Target, a pyridoxamine 5'-phosphate oxidase N-terminal domain-containing protein from the Parcubacteria group: MNTQIQALLDKENVGVLSVLLPDGSPHVSAMHYSYSAEPFRIFVQTALPTNKTWHFERDGDTVKGAFVVGLSENDWVTLQVRGDVSLVRDPARLEEITKIHYAKFPHAEEYRDSGNVFLEIVPNWSRYSDFKTKPKTVIRHIGE

Starting binder, a nanobody numbered sequentially along its chain: EVQLVESGGGLVQAGGSLRLSCVASGISKRMHSVAWYRQPPGNERDWVATILSNRTDYADSVKGRFTVSRDNAKNTLYLQMNSLEPEDTATYYCWDMVRLIWGQGTLVTVSS

In silico complex, binder last:
């Protein structure tokens, strides 16, 4: 993973996730995120919509989603991600993800009993932009 | 500390039914997201069902035969298993997805 992208992901605590609901409408939330670099994955702990509007019925089910990190008025960098979003159900995978997530957010464990779940974003497209340069620096990744 | 205890396993003939229980011991907290797994003798642990805060999902092999329910007053989850077949023979575990803790397991044996 590019070091500028890692620096952005390490610096920021909050990103915005969008997923498509069964009716085709977007659901958008700001949330704490963690990540792995190799392979690139994004993890979020969140509440889900009601089951009558949700897709993740089986292990391996995914929905289309997008994630954005960055672009404060002072930093002038952003990372856009498109990919598949799944509910993490596998015990071994959930152990790995929670270790990463609670290392970044040690106090997030206090919210463990609120009924939240973990989602995993598997990127297939991303775009990093640094607007501090002219022309702006752009790093793109497609098709993983 | 929270511990999970499964019960209700035993020997049953094919076509029979059993109800398994998973009780969380410890202070007051409800089980929000819990899964049932089973491990057949000499095999890997297989997913059976997941109960989330507002939804229950089932493996194809048990859909229509097994039902998960919840009793919040007793802090207990149930797995109702109907139309049991010899291939349902396994040790059944509940797993708290939030706290990442496993129960000790309860053995179900389905005779032909």
């Amino acid at each position: 993973m590019n070091t500028q992208i890692q620096a952005l992901l390490d610096k920021e605590n909050v990103g915005v996730l969008s997923v498509l609901l069964p009716d085709g409408s977007p659901h958008v939330s700001a949330m704490h995120y963690s990540y792995s670099a190799e392979p690139f994955r994004i993890f979020v702990q969140t509440a889900l919509p009601t089951n009558k509007t949700w897709h993740f019925e089986r292990d391996g089910d995914t929905v289309k989603g997008a994630f954005v990190v960055g672009l404060s008025e002072n930093d002038w960098v952003t990372l856009q991600v498109r990919g598949d979003v799944s509910l993490v159900r596998d015990p071994a995978r959930l152990e790995e993800i929670t270790k990463i997530h609670y290392a970044k957010f040690p106090h997030a464990e206090e919210y463990r009993d609120s009924g939240n779940v973990f989602l995993e974003i598997v990127p297939n497209w991303s775009r990093y932009s640094d607007f501090k340069t002219k022309p702006k620096t752009v790093i793109r990744h497609i098709g993983e | 500390e929270v511990q999970l205890v499964e019960s209700g396993g035993g020997l049953v003939q094919a076509g029979g039914s059993l109800r398994l229980s998973c009780v969380a011991s410890g202070i007051s907290k409800r089980m929000h997201s819990v899964a049932w797994y089973r491990q057949p003798p000499g095999n890997e642990r297989d997913w059976v069902a997941t109960i989330l805060s507002n939804r229950t999902d089932y493996a194809d092999s048990v859909k229509g035969r097994f039902t998960v329910s919840r009793d919040n007053a007793k802090n207990t989850l149930y797995l109702q298993m109907n139309s049991l077949e010899p291939e349902d023979t396994a040790t059944y575990y509940c797993w708290d997805m939030v706290r990442l803790i496993w129960g000790q397991g309860t053995l179900v044996t389905v005779s032909s």

The site spans helices, strands and loops of the target. Initially the binder's CDR3 lies against Pro91, Leu94, Glu95 and Thr98, its CDR2 against Phe56, Glu57 and Arg89, and its CDR1 near Asp113. All structures and outcomes here are computed, with no experimental confirmation. Each round modifies the baseline, the best design so far.

Are Arg55Gly and Asp57Glu worth making in the binder's CDR2? Not for binding, as little change is expected, and the baseline stays. Glycine gives up Arg55's packing and backbone hydrogen bond with target Phe56, but also removes a positive charge near target Arg89, so the effects may cancel. Glutamate keeps the salt bridge to Arg89.

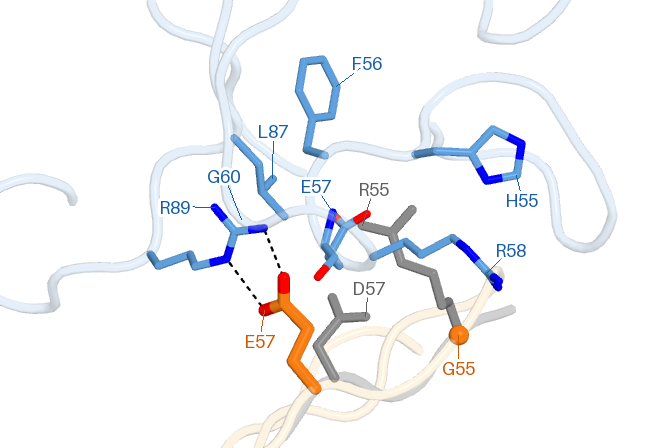
Asp57Glu and Arg55Gly near target Phe56, Glu57 and Arg89, with old side chains gray, new ones orange and target residues blue. These views use one predicted model apiece and draw its polar contacts as dashes; a bond that most other predictions lack is treated as absent in the text.

Where does a variant with Arg55Gln and Trp95His stand against the baseline? Far behind in predicted binding, with no reliable placement on the target. Binder Trp95 in CDR3 covers target Pro91 and Leu94, which a smaller, more polar ring probably does poorly. Position 55 has just tolerated glycine, making the tryptophan's loss the likelier cause.

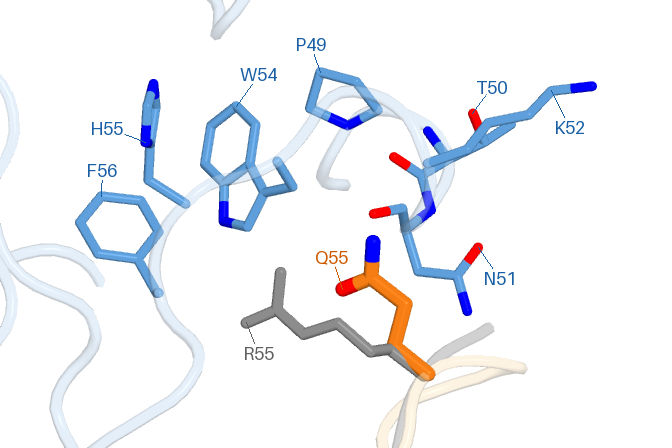
Arg55Gln, overlaid on the earlier pose, near target Trp54, His55 and Phe56.

Say we introduce Ser33Trp, Ser53Ala and Asp57Arg: gain, loss or no change? A large predicted loss, and the binder finds no convincing position. Arginine would turn the salt bridge with target Arg89 into repulsion. Tryptophan might also crowd target Gly115 and Val117, which Ser33 only grazes. Ser53 has no lasting contact to lose.

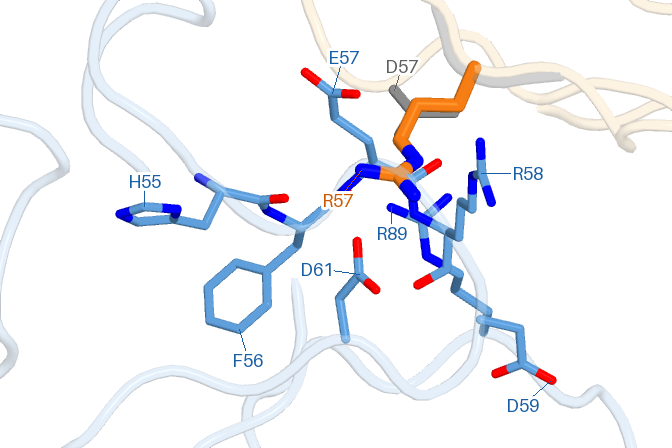
Asp57Arg, overlaid on the earlier pose, near target Glu57, Arg58 and Arg89.

What do Ser28Thr and Arg30Gly in CDR1 do to affinity? They raise predicted affinity, and both enter the baseline. Neither position holds a contact before or after, so any effect is presumably indirect, perhaps through loop shape. Elsewhere, binder Arg55 gains packing against target Glu57, while binder His32 loses its hydrogen bond to the target's Asp113 backbone.

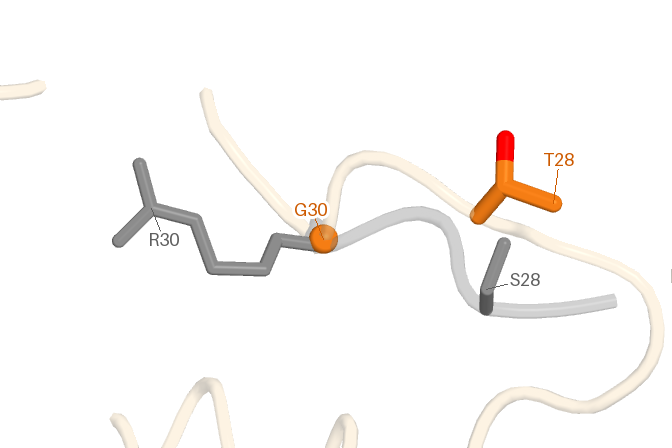
Ser28Thr and Arg30Gly, with the old binder overlaid on the new pose and no target residue near enough to draw.

Would His32Tyr with Leu100Ile be worthwhile? Probably not, since binding is predicted to fall. In CDR3, isoleucine keeps leucine's contacts with target Leu94 and Thr98 but loses Glu95. Tyrosine loses histidine's faint touch on target Gly115. Either could matter, though binder Lys29 picks up packing on target Asp113.

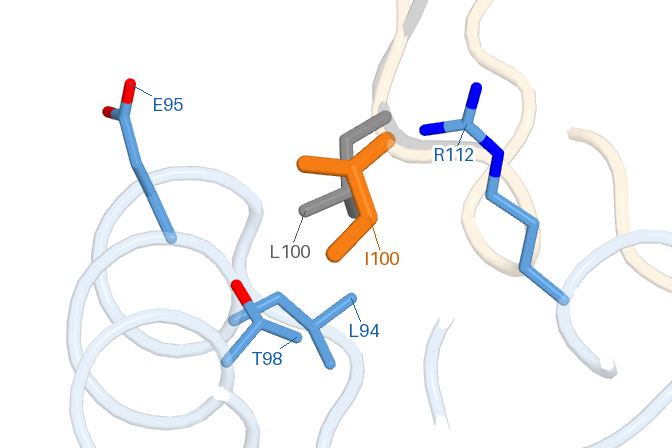
Leu100Ile beside target Leu94, Glu95 and Thr98.

How does the combination of Thr50Ile, Leu52Ile and Met97Gln compare with the baseline? It trails badly in modelled binding and has no dependable pose. In the baseline, Thr50 brushes target Arg89, Leu52 rests on Leu48, and Met97 lies against Leu87 and Arg89. A polar amide may suit that last, partly greasy spot poorly, but the three replacements cannot be separated.

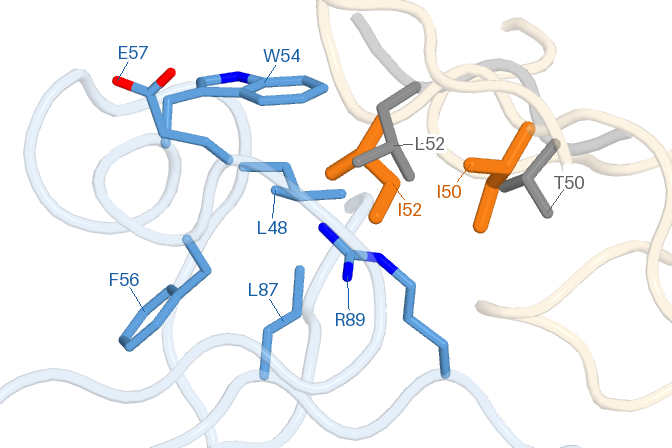
Leu52Ile and Thr50Ile near target Leu48, Leu87 and Arg89.

Suppose CDR2 receives Leu52Asp and Asn54Lys: is that a gain or a loss? A steep loss is predicted, with no settled complex. Aspartate would put a charge where leucine meets the hydrophobic target Leu48, a plausible penalty. Asn54 only skims target Pro49 and Glu57, so lysine's part is unclear.

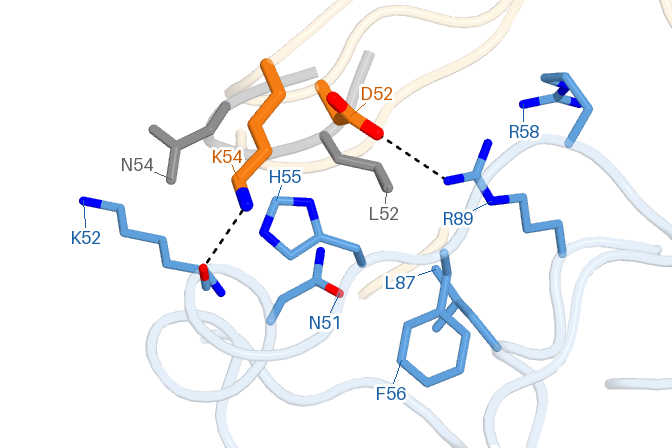
Leu52Asp and Asn54Lys near target Phe56, Leu87 and Arg89.

How does affinity respond to Asp57Glu and Leu100Val? It is predicted to rise, and both are carried forward. The longer glutamate keeps the Arg89 salt bridge and no longer sits close to target Asp61, which may ease repulsion. Valine retains target Glu95 and Thr98 but releases Leu94, which binder Met97 now contacts. Binder Ser33 gains a hydrogen bond to the target's Asn116 backbone, and the backbone of binder Val98 gains one to target Tyr102.

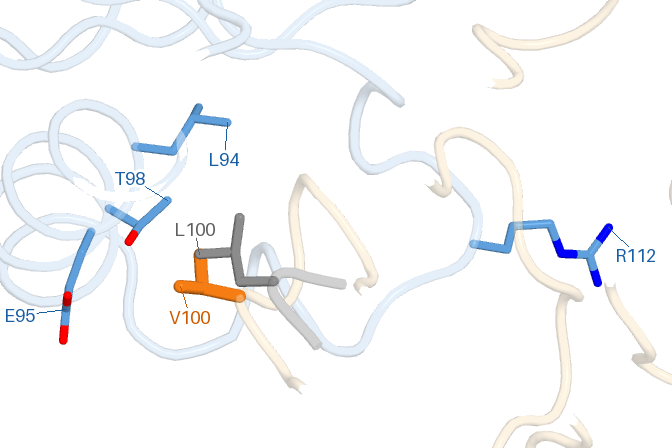
Leu100Val beside target Leu94, Glu95 and Thr98.

Is there a case for Ser53Pro with Arg55Tyr? Probably not, as weaker binding is expected. Proline adds a contact with target Gly115, and tyrosine packs against target Phe56 and Glu57, hydrogen bonding to the latter's backbone. However, Arg55's salt bridge to that glutamate disappears, and binder Val98 leaves target Val117 and Phe118. Those losses may outweigh the additions.

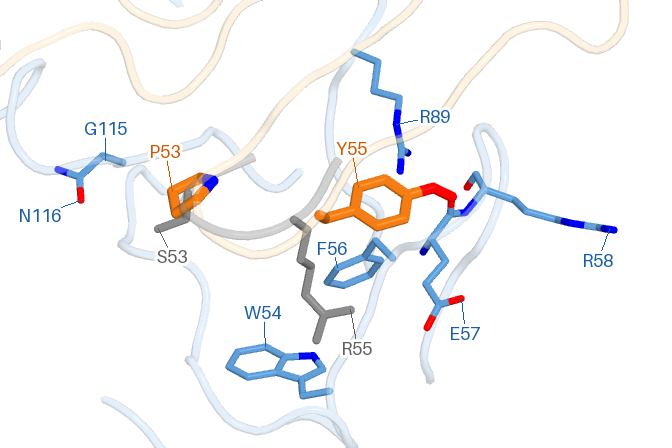
Arg55Tyr and Ser53Pro near target Phe56, Glu57 and Gly115.

Where do Leu52Pro and Arg99Leu leave the binder relative to the baseline? Far behind in the prediction, without a trustworthy pose. Leu52 sits against target Leu48 and Leu87, and proline could both shrink that contact and distort CDR2. Arg99 in CDR3 hardly reaches target Glu109, so it has little direct contact to lose.

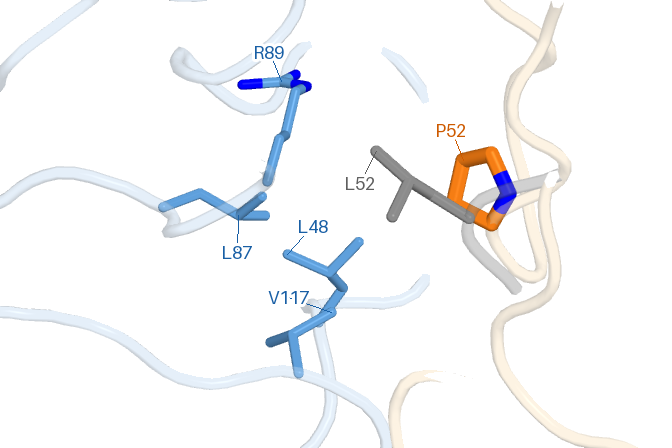
Leu52Pro, overlaid on the earlier pose, near target Leu48 and Leu87.

If we build in Lys29Arg and Trp95Met, does binding gain or lose? It is predicted to lose heavily, and no clear docking emerges. Lys29 makes only glancing contact with target Arg112, and its replacement keeps the charge. Methionine is hydrophobic but lacks tryptophan's broad face, which suggests that target Pro91 and Leu94 need more than greasiness.

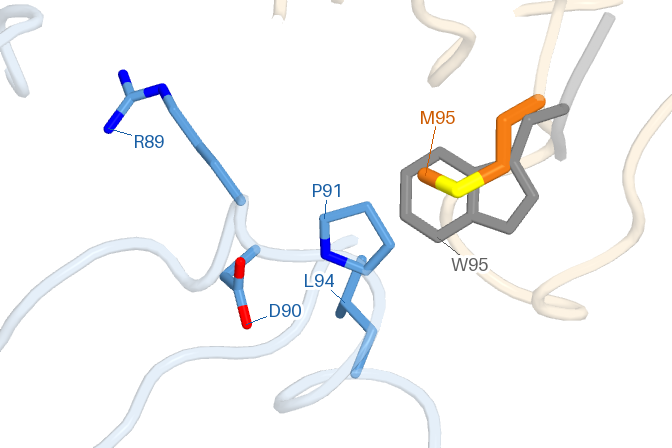
Trp95Met beside target Pro91 and Leu94.

What effect do His32Asn, Leu52Ile and Val100Ala have on affinity? Modelled affinity rises, and all three join the baseline. Asparagine keeps the contact with target Asn116, isoleucine keeps Leu87 while losing Leu48, and alanine still meets Glu95 and Thr98. Binder Trp95 now packs against target Glu95 and framework Trp102 hydrogen bonds to it, perhaps because alanine leaves room. Framework Trp47 also reaches target Arg58. Leu52Ile appeared in an earlier losing combination, so its effect there cannot be judged apart from its partners.

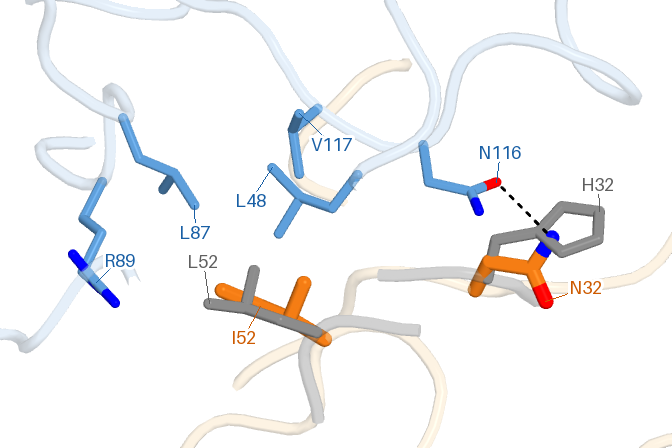
Leu52Ile and His32Asn near target Leu48, Leu87 and Asn116.

Are Thr50Lys and Val98Glu worth trying? Probably not: predicted binding drops sharply, and the pose is unresolved. Binder Val98 nestles against target Asn116, Val117 and Phe118 while its backbone bonds to Tyr102, and burying a carboxylate there is likely costly. Thr50 has no stable contact, though lysine could add its own strain.

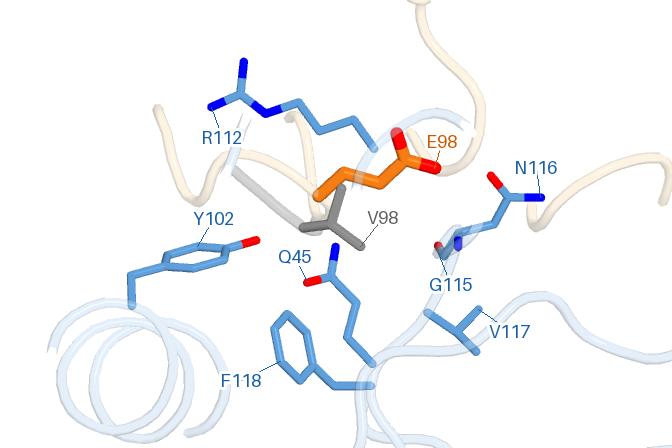
Val98Glu, overlaid on the earlier pose, near target Tyr102, Val117 and Phe118.

Is a variant with Ile52Val and Arg55Lys ahead of the baseline or behind it? Far behind in computed binding, and it docks differently. Valine keeps target Leu87 and adds packing and a backbone hydrogen bond with Arg89. Lysine abandons the salt bridge to target Glu57 and lies against the like-charged Arg89. Even conservative replacements can apparently rearrange this interface.

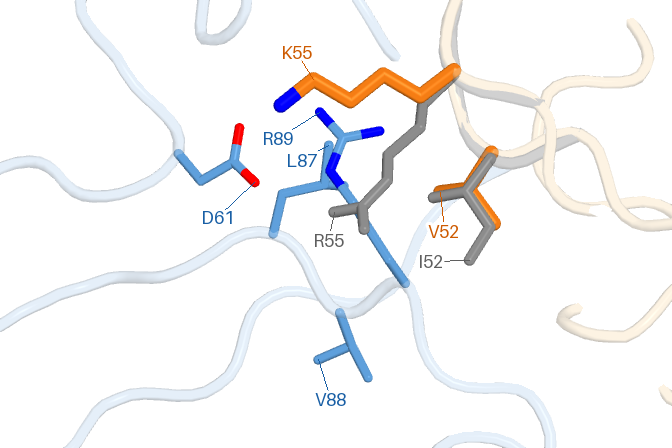
Ile52Val and Arg55Lys near target Leu87 and Arg89, with the old binder overlaid on the new pose.

Say the binder takes Ser53Thr and Arg99Lys: gain, loss or neither? A large predicted loss, with no credible binding position. Ser53 just brushes target Asn116 and Arg99 has no persistent partner, so the contacts do not explain this result.

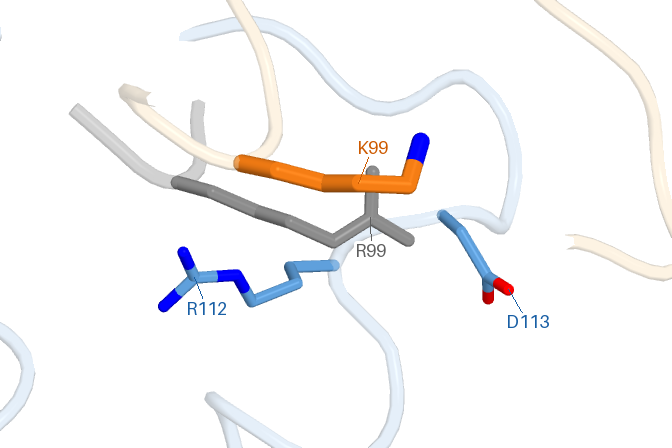
Arg99Lys near target Arg112 and Asp113.

What do Asn32Leu, Glu57Asp and Ala100Val do to affinity? They lower it greatly in the model, and the pose shifts. Leucine meets target Gly115 instead of Asn116, aspartate keeps the Arg89 salt bridge, and valine keeps Glu95 and Thr98. The hydrogen bonds from binder Ser33 and Val98 vanish, as does Trp95's contact with target Glu95. New contacts, including a hydrogen bond from binder Thr28 to target Asp113, apparently fail to compensate.

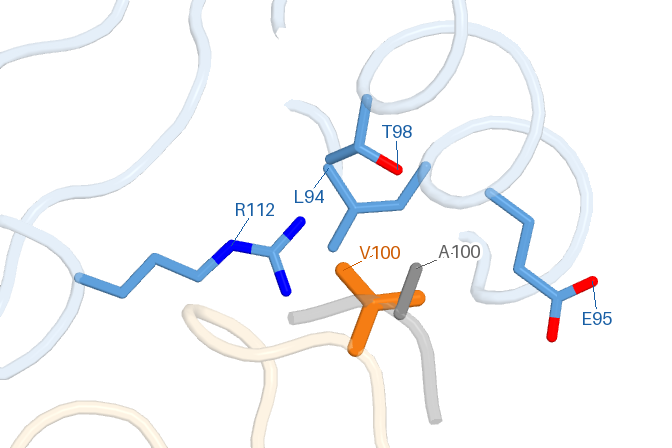
Ala100Val beside target Leu94, Glu95 and Thr98.

Would Ile52Thr with Trp95Arg pay off? Probably not, for predicted binding falls steeply and the placement is uncertain. Threonine brings a hydroxyl to the hydrophobic contact with target Leu87. Arginine might pair with target Glu95, but it sacrifices the aromatic cover over Pro91 and Leu94.

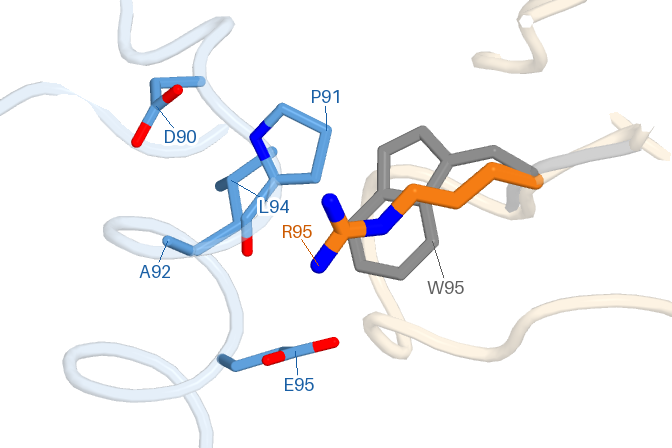
Trp95Arg, overlaid on the earlier pose, near target Pro91, Leu94 and Glu95.

Where do Met31Leu and Met97Ile put the binder against the baseline? Far behind in expected binding, with no well-defined pose. Met31 in CDR1 makes no regular contact, whereas Met97 lies against target Arg89 and Leu94. Branched isoleucine may lack the reach and flexibility needed there, although an indirect effect from position 31 remains possible.

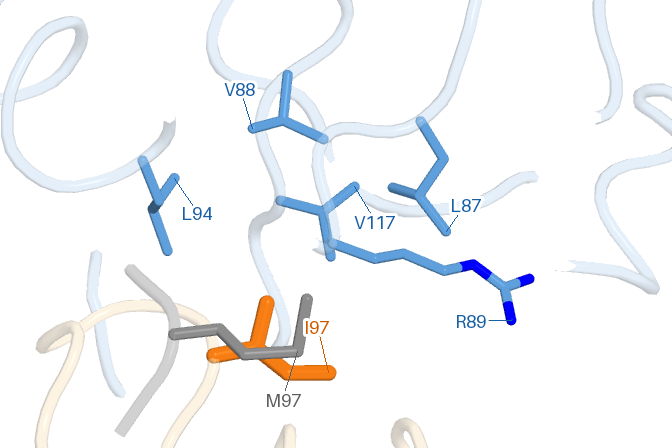
Met97Ile near target Leu87, Arg89 and Leu94.

The best design overall carries Ser28Thr, Arg30Gly, His32Asn, Leu52Ile, Asp57Glu and Leu100Ala. It is predicted to bind far better than the start, with a confidently modelled interface.

Its sequence: EVQLVESGGGLVQAGGSLRLSCVASGITKGMNSVAWYRQPPGNERDWVATIISNRTEYADSVKGRFTVSRDNAKNTLYLQMNSLEPEDTATYYCWDMVRAIWGQGTLVTVSS

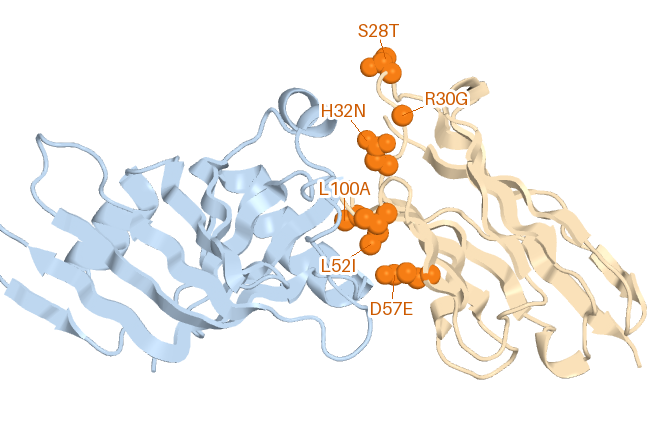
The whole final complex, with the target pale blue, the binder pale orange and side chains that differ from the start as orange spheres.

So what does this target want from a binder? The predictions favor a hydrophobic CDR3: broad, aromatic Trp95 over target Pro91 and Leu94, flexible Met97 against Arg89 and Leu94, Val98 against Val117 and Phe118, and a small residue at 100 facing Glu95 and Thr98. Framework Tyr37, Trp47 and Trp102 extend the interface. In CDR2 they favor leucine or isoleucine at 52 against target Leu87, an acid at 57 (glutamate in the best design) for target Arg89, and arginine at 55 for target Glu57, although glycine was tolerated there early on. In CDR1, polar Asn32 and Ser33 suit target Asn116.

The predictions argue against replacing binder Trp95 or Met97, putting charge or polarity into the hydrophobic contacts at 52 and 98, and facing target Arg89 with a positive charge. Every round changes several residues together, so these preferences remain inferences about individual positions.